User: What are the two sequences?

Model: The target is a SecDF P1 head subdomain domain-containing protein from Pelagibacterium: MRKIVFSLVLGLWASMGFATASAAETLVLDIEEAAMAVDGQTGRPVLDIRLEAGSAKTFGDLTVRHLSEVLDVVLDGKILTSPRVQSPILEGSLRITGDFSEAEVEAMAERIASGATFEVRTGTP

The starting binder is an antibody Fv: VH: EVQLQESGPGLVKPGGSLSLSCAASGFTFSSTRMSWVRQTPERGLEWVAYIKPNGKAKYAPSTVKGRFTVSRDNAKNTLYLQMNSLTSEDTAVYYCAAGKKRSQHGLKYWGQGTLVTVSS VL: DIQMTQSPASLSASVGDRVTITCRASENISNFLAWYQQKPGKSPKLLVYNAYKLQEGVPSRFSGSGSGTDFSLTISSLQPEDFATYYCQHHFPGQITFGSGTKLEIK

The predicted pose of the binder on its target:
């Protein structure tokens, strides 16, 4: 079984579609592991996250339901990034990118390890 | 100053059981993932299990799953390993270990180790 | 399960030599890898975390490199106190696996 997929979620595009009401969802994610890494292609600090198995499944289902939609990634109530779901994320691995310093990413990982609430939100304009 | 101290050495016959403990001090035990690692000269270091602050545990899947149970008492800053159905393959030095921060992937803190001998 | 292949199993070198020890993972583990030094009768000592970050108090002659599947530990100028056994270890979600070790001996 191949599991060499870290993240396909890239794209900081905020595309505001025409107002078709979609159900807003908030999903709190249980994190198995989070750490700072350096992206091999960009050289930038990134936050790599592996979800607990239950959250990997529910998150995967959510990304299928919200394909092509914007997904807010939220840590302790603060939006870190709002990528568009380009494809389903079924393996439970996420790479959070943005304009972050190494120190900021390390702090995010430590906050997650210390029990901070990590969630994703859909249905935002 | 971080200190981890495993219970004293144990001698047990094949098929027997043994419980290890690890007393921790010098850090916030209740917020720290704790690990058990064992070692023999022939096999080197082998991960046994870890347990998260909330009590969720993971085990080395093919070696110890089903026979060993890791647990923790956050009020007493103590980590435990219950080992059942022991065989000679389980003879090793057992360490408790912990990382400094979860964002830093590595076991910074180690106990002195305790020898478990499974022998007739 | 992710397998770690560490090489060489043993290595003889002289004080002042540059040595490199390698570790290969069977799957991409990003930079979730650490290096340890262990001397006889002692607990392992963390040298490198996150593949390339040097633990505080570790001499700068040690360096780690790599990401994905191929990793190395380099000692740029070997000192008498560096003769020990070295282990790599991944901490990829769901498991921890150690390499089989590299014993570094004085020539």
């Amino acid at each position: 079984m191949r599991k060499i997929v870290f993240s396909l979620v890239l794209g900081l595009w905020a595309s505001m579609g025409f107002a078709t009401a979609s159900a807003a969802e908030t999903l709190v994610l249980d994190i198995e592991e989070a750490a700072m890494a350096v992206d091999g292609q960009t050289g930038r600090p990134v936050l790599d996250i592996r979800l607990e198995a239950g959250s990997a499944k529910t998150f995967g289902d959510l990304t299928v339901r919200h394909l092509s939609e914007v997904l807010d990634v939220v840590l302790d109530g603060k939006i870190l990034t709002s990528p568009r779901v380009q494809s389903p994320i079924l393996e439970g691995s996420l790479r959070i990118t943005g304009d972050f310093s190494e120190a900021e990413v390390e702090a995010m990982a430590e906050r997650i390890a210390s029990g901070a609430t990590f969630e994703v939100r859909t249905g935002t304009p | 100053e971080v200190q981890l101290q495993e219970s004293g050495p144990g001698l047990v016959k094949p098929g027997g059981s043994l419980s290890l403990s690890c007393a921790a001090s010098g850090f916030t035990f209740s917020s720290t993932r704790m690990s058990w690692v064992r070692q023999t000269p022939e096999r080197g270091l082998e991960w046994v299990a870890y347990i998260k602050p909330n009590g969720k545990a993971k085990y080395a899947p093919s070696t110890v799953k089903g026979r060993f149970t890791v647990s923790r008492d956050n009020a007493k800053n103590t980590l435990y390993l219950q080992m059942n159905s022991l065989t000679s393959e389980d003879t090793a030095v057992y360490y408790c270990a912990a990382g400094k921060k979860r964002s830093q992937h590595g076991l910074k803190y180690w106990g002195q180790g305790t020898l478990v001998t499974v022998s007739s | 399960d992710i397998q770690m292949t560490q090489s060489p199993a043993s290595l003889s070198a002289s004080v002042g030599d540059r040595v490199t020890i390698t570790c290969r993972a069977s799957e991409n583990i990003s930079n979730f890898l650490a290096w340890y030094q262990q001397k006889p009768g002692k607990s392992p000592k963390l040298l490198v975390y996150n593949a390339y970050k040097l633990q505080e108090g570790v001499p700068s002659r040690f360096s780690g490199s790599g990401s994905g599947t191929d990793f190395s530990l380099t000692i740029s100028s070997l000192q008498p106190e560096d003769f020990a056994t070295y282990y790599c270890q991944h901490h990829f979600p769901g498991q921890i696996t150690f390499g089989s070790g590299t014993k570094l001996e004085i020539k």

H: and L: mark its heavy and light chains, each numbered sequentially, and residues without a prefix are the target's. All structures and outcomes here are model predictions, not experimental results.

User: Where does the antibody sit?

Model: On an acidic surface formed by the strand from Glu32 to Val38, the neighbouring strand carrying Asp48 and Arg50, and a helix bearing Glu102, Glu106 and Glu110. Each variant is compared with the parent, the best design so far.

User: Does L:Phe32Trp improve recognition of the target?

Model: No, predicted recognition worsens. In CDR-L1, the phenylalanine rests on Ala35, whereas the tryptophan variant cannot be placed with confidence. The larger ring may not fit against the strand.

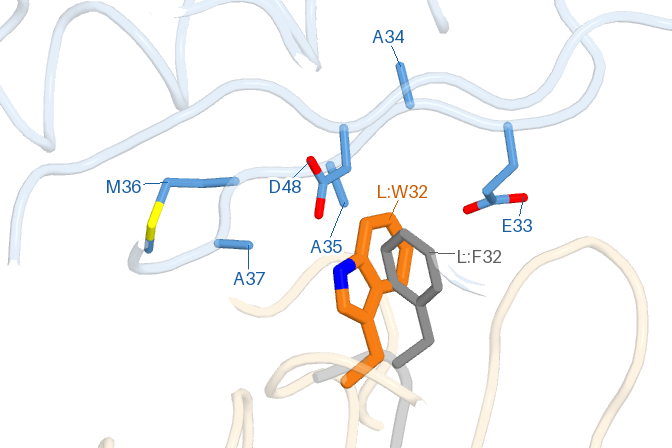
L:Phe32Trp near Ala35 and Asp48, with the old side chain gray, the new one orange and target residues blue. These views use one predicted model apiece and draw its polar contacts as dashes; the discussion ignores those that don't recur across predictions.

User: Does L:Ile29Val favour binding or disfavour it?

Model: Neither, it seems from the prediction. Neither side chain keeps a steady hold on the target from this CDR-L1 position, so losing a methyl group probably matters little. The parent stays.

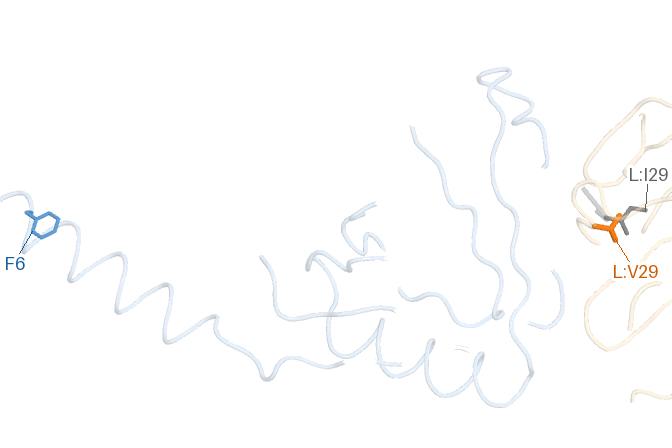
L:Ile29Val, shown with target Phe6.

User: Does L:Phe32Tyr reduce binding?

Model: No, it increases predicted binding. Where phenylalanine lay on Ala35, tyrosine packs against Ala37 and Asp48 and hydrogen-bonds to Asp48, while L:Ser30 loses its own bond to that residue. The hydroxyl plausibly gives the carboxylate a partner without sacrificing the flat ring. This variant becomes the parent.

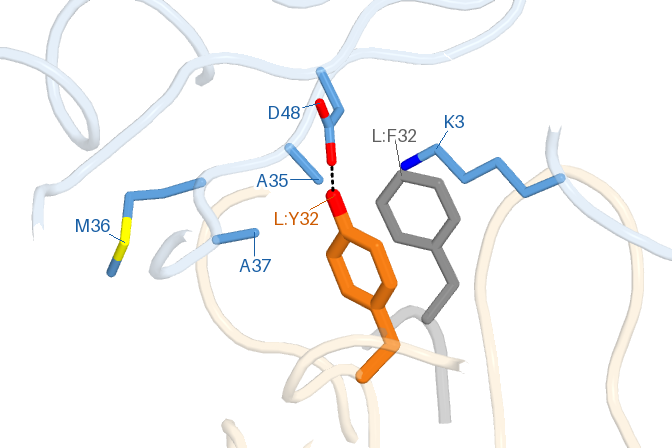
L:Phe32Tyr beside Ala35, Ala37 and Asp48.

User: Does the antibody bind better with H:Lys56His and L:Pro93Glu together?

Model: No, it is predicted to bind far worse. In the parent, the CDR-H2 lysine only grazes Glu52 and the CDR-L3 proline rests on Arg50. The variant has no reliable pose. Shifting the charge negative may suit this acidic site poorly, but the mutations' effects cannot be separated.

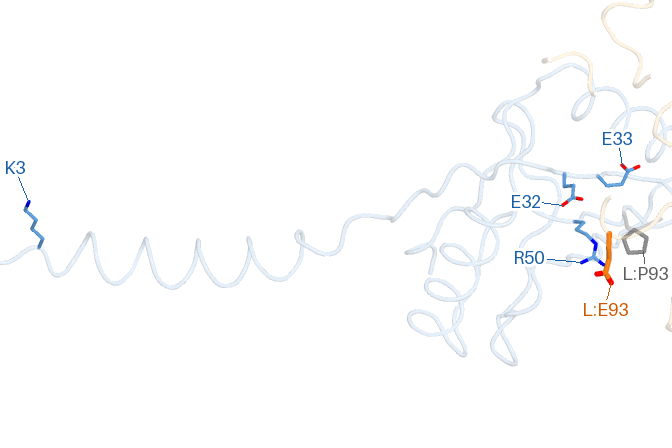
L:Pro93Glu near Glu32, Glu33 and Arg50.

User: True or false: with H:Ser103Val, the antibody no longer binds as well as the parent.

Model: False; predicted binding is far better. The CDR-H3 serine packed against Glu106, with its backbone bonded to Glu110 on the helix. Valine instead lies against Glu33 on the strand and makes a backbone hydrogen bond to it.

Meanwhile, H:Arg102 gains a salt bridge to Glu106 and packing on Ala109, and H:Lys101 bonds to Ser114. The branched side chain may settle the loop in a shape that engages both strand and helix. This is the new parent.

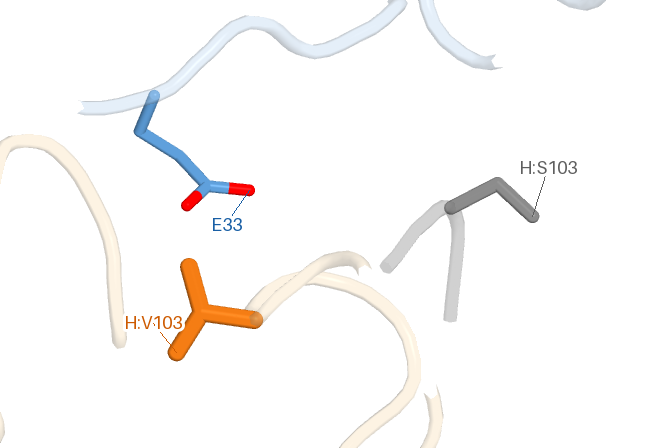
H:Ser103Val beside Glu33, with the old binder laid onto the new pose.

User: Does L:Tyr32Thr improve recognition?

Model: No, modelled recognition worsens sharply. In this parent, tyrosine covers Ala35, Ala37 and Asp48 and bonds to Asp48. Threonine makes no lasting contact, probably because its hydroxyl sits too close to the backbone to reach. H:Val103 also lets go of Glu33.

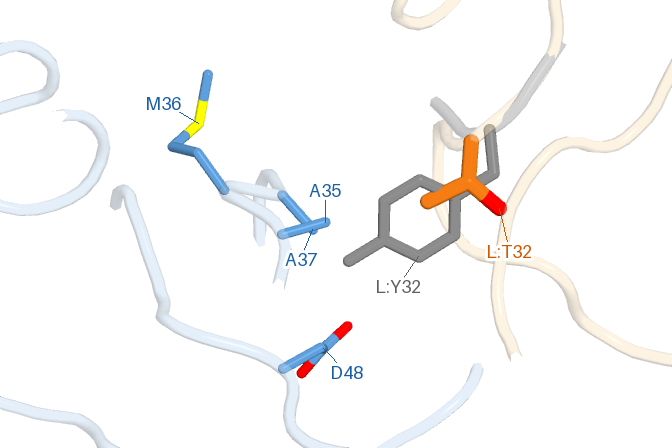
L:Tyr32Thr with Ala35, Ala37 and Asp48.

User: Does L:Tyr32Val favour binding or disfavour it?

Model: The prediction is that it disfavours it. Valine keeps neither the tyrosine's packing nor its bond to Asp48, suggesting that a small hydrophobic group cannot replace the ring.

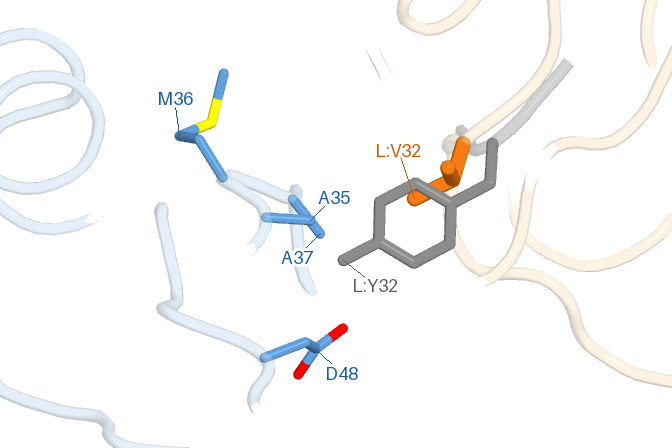
L:Tyr32Val with Ala35, Ala37 and Asp48.

User: Does H:Arg102Ser reduce binding?

Model: Yes, it reduces predicted binding. This CDR-H3 arginine forms salt bridges with Glu106 and Glu110 and lies against Ala109 and Ala113. Serine, short and uncharged, only brushes the helix and strand. H:Val103 loses its backbone bond to Glu33 as well.

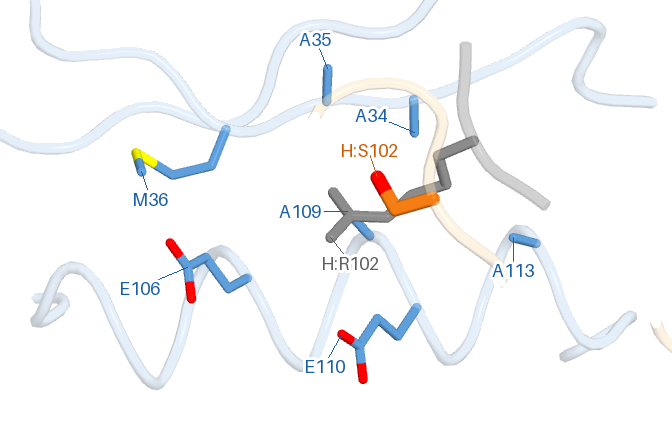
H:Arg102Ser near Glu106, Ala109, Glu110 and Ala113.

User: Does the antibody bind better with L:Tyr32Ser?

Model: No, the model has it binding far worse. Serine loses the tyrosine's hold on Ala35, Ala37 and Asp48, and neighbouring L:Asn31 comes off Ala37. As with threonine, a hydroxyl seems of little use without the ring that carries it to the target.

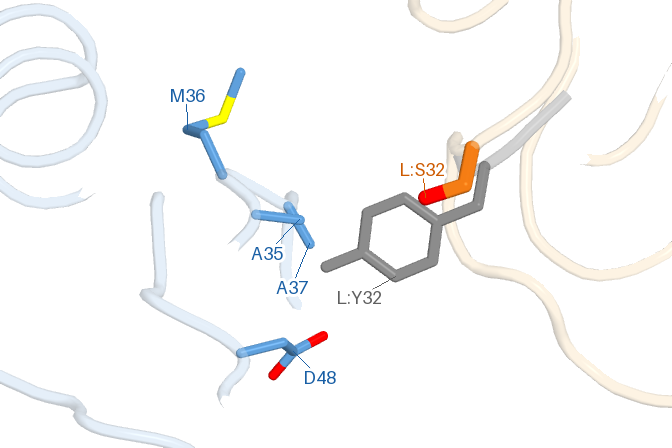
L:Tyr32Ser with Ala35, Ala37 and Asp48.

User: True or false: with H:Lys101Ile and L:Pro93Phe, the antibody binds less well than the parent.

Model: False; it is expected to bind better. In CDR-H3, isoleucine keeps the lysine's packing on Ala113 but gives up the bond to Ser114. In CDR-L3, phenylalanine meets Ile4, whereas proline lay on Arg50. L:Lys53 also regains a salt bridge to Glu102. Both new side chains have hydrophobic partners, which may help, but neither can be credited alone. The pair is carried forward.

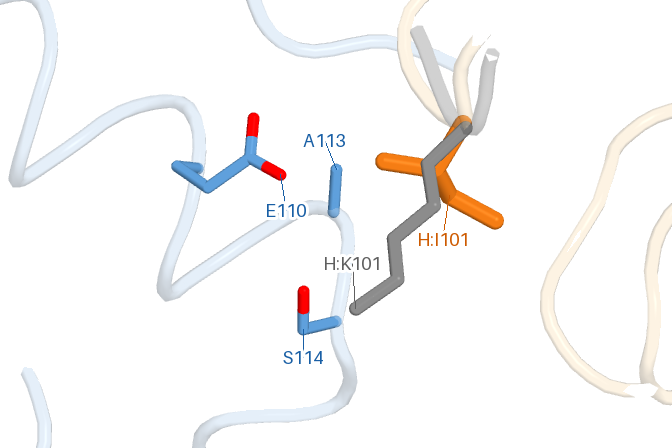
H:Lys101Ile beside Glu110, Ala113 and Ser114.

User: Does H:Arg102Val improve recognition?

Model: No, computed recognition is much worse. Valine packs against Ala109 and Glu110, but the arginine's salt bridges and its contact with Ala113 disappear, as does the backbone bond from H:Val103 to Glu33. Packing alone appears insufficient between these glutamates.

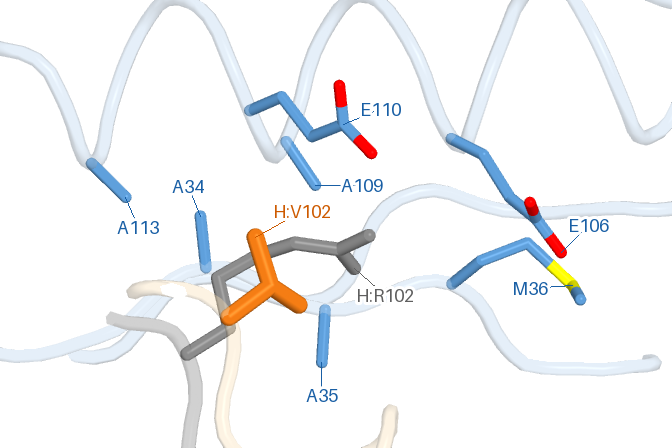
H:Arg102Val near Glu106, Ala109, Glu110 and Ala113.

User: Do H:Arg102His and H:Val103Leu together favour binding or disfavour it?

Model: They strongly disfavour it in the prediction. Histidine, shorter than arginine and mostly neutral, touches Ala109 and Glu110 without forming salt bridges. Leucine only skims Glu33, losing the valine's packing and backbone bond. The result fits the other replacements of this arginine, though leucine's share is unknown.

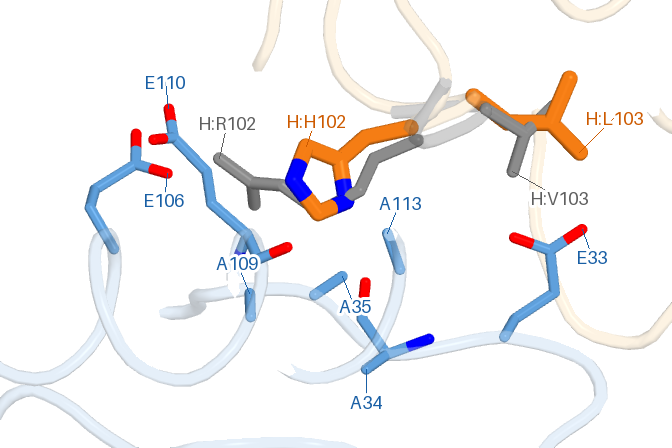
H:Arg102His and H:Val103Leu near Glu33, Glu106 and Glu110.

User: Does H:Asn54Asp reduce binding?

Model: Yes, predicted binding falls steeply. Neither residue has a stable target contact from this CDR-H2 position, yet the pose shifts: H:Ile101 leaves Ala113, and H:Arg102 leaves Ala109 and Ala113. Extra negative charge facing an acidic target could be responsible, but the contacts do not establish why.

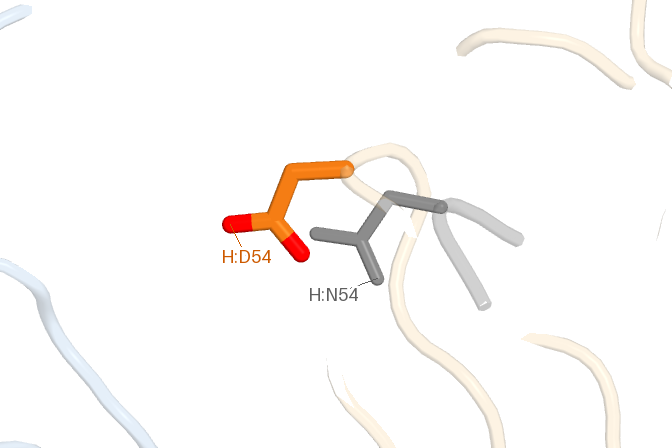
H:Asn54Asp, with no target residue close enough to be drawn.

User: Does the antibody bind better with L:Phe92Met?

Model: No, far worse, according to the model. This CDR-L3 phenylalanine spans both strands, packing on Glu33, Ala34 and Ala35 and on Asp48, Ile49 and Arg50. Methionine hardly reaches Glu33, and CDR-H3 loses some of its grip on helix and strand. A flexible chain probably cannot cover this surface as a broad, rigid ring does.

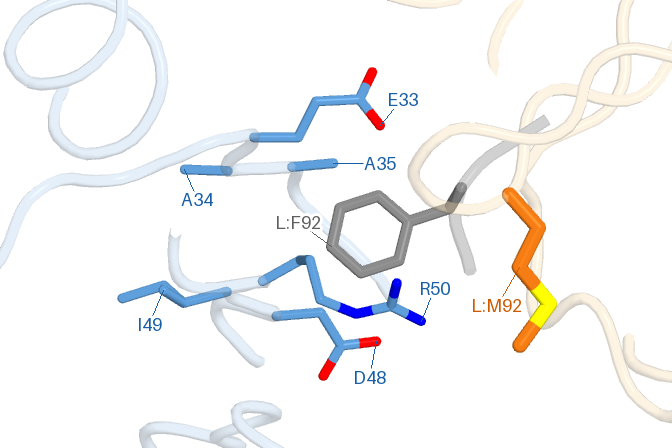
L:Phe92Met with Glu33 to Ala35 and Asp48 to Arg50.

User: True or false: with L:Phe93Asp, the antibody no longer binds as well as the parent.

Model: False; it is predicted to bind about as well. The packing on Ile4 goes, and aspartate makes only glancing contact with Arg50. The ring therefore seems dispensable, and an acid is tolerated here, so the earlier result with L:Pro93Glu cannot simply be blamed on charge at this position. The parent keeps phenylalanine.

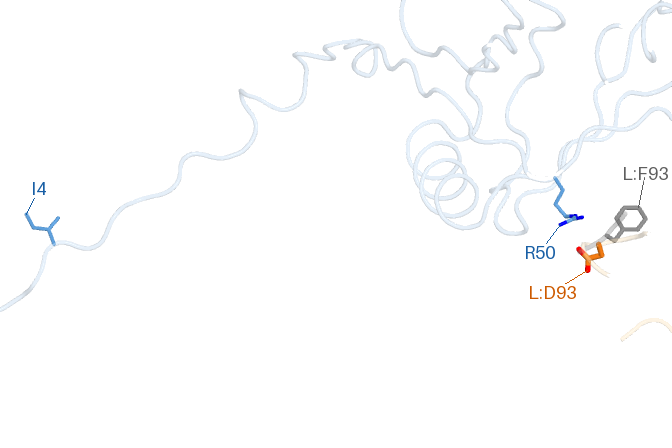
L:Phe93Asp with Ile4 and Arg50.

User: Which design is best overall?

Model: The one carrying L:Phe32Tyr, H:Ser103Val, H:Lys101Ile and L:Pro93Phe. It has a confidently modelled interface and is predicted to bind far better than the start.

Its sequence is: VH: EVQLQESGPGLVKPGGSLSLSCAASGFTFSSTRMSWVRQTPERGLEWVAYIKPNGKAKYAPSTVKGRFTVSRDNAKNTLYLQMNSLTSEDTAVYYCAAGKIRVQHGLKYWGQGTLVTVSS VL: DIQMTQSPASLSASVGDRVTITCRASENISNYLAWYQQKPGKSPKLLVYNAYKLQEGVPSRFSGSGSGTDFSLTISSLQPEDFATYYCQHHFFGQITFGSGTKLEIK

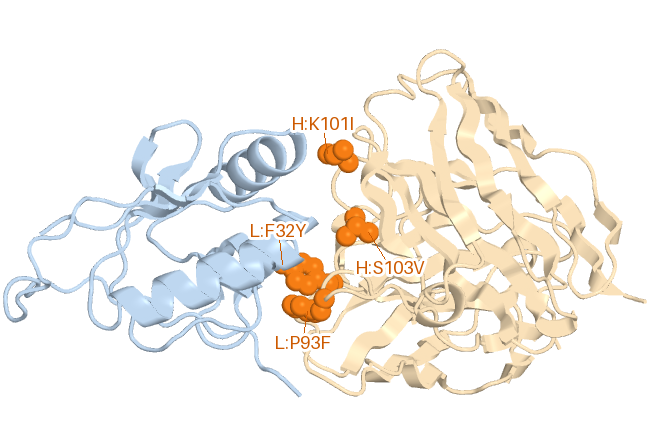
The final complex, with the target pale blue, the binder pale orange and side chains that differ from the start as orange spheres.

User: What does this target want from a binder?

Model: The predictions favour aromatic rings on the strands and positive charge against the helix. L:Phe92 spans the strands, and L:Tyr32 covers Ala35 and Ala37 while bonding to Asp48. H:Arg102 supplies the length and charge to pair with Glu106 and Glu110, and compact H:Val103 sits against Glu33.

Around them, H:Arg33, H:Lys58 and L:Lys53 pair with other target glutamates, although no variant tests them. Isoleucine at H:101 is favoured only as part of a pair, and L:29 and L:93 tolerate some change.

The predictions argue against small residues or tryptophan at L:32, methionine at L:92, and shorter, uncharged replacements for H:Arg102. They also disfavour aspartate at H:54, even though that position makes no steady contact with the target.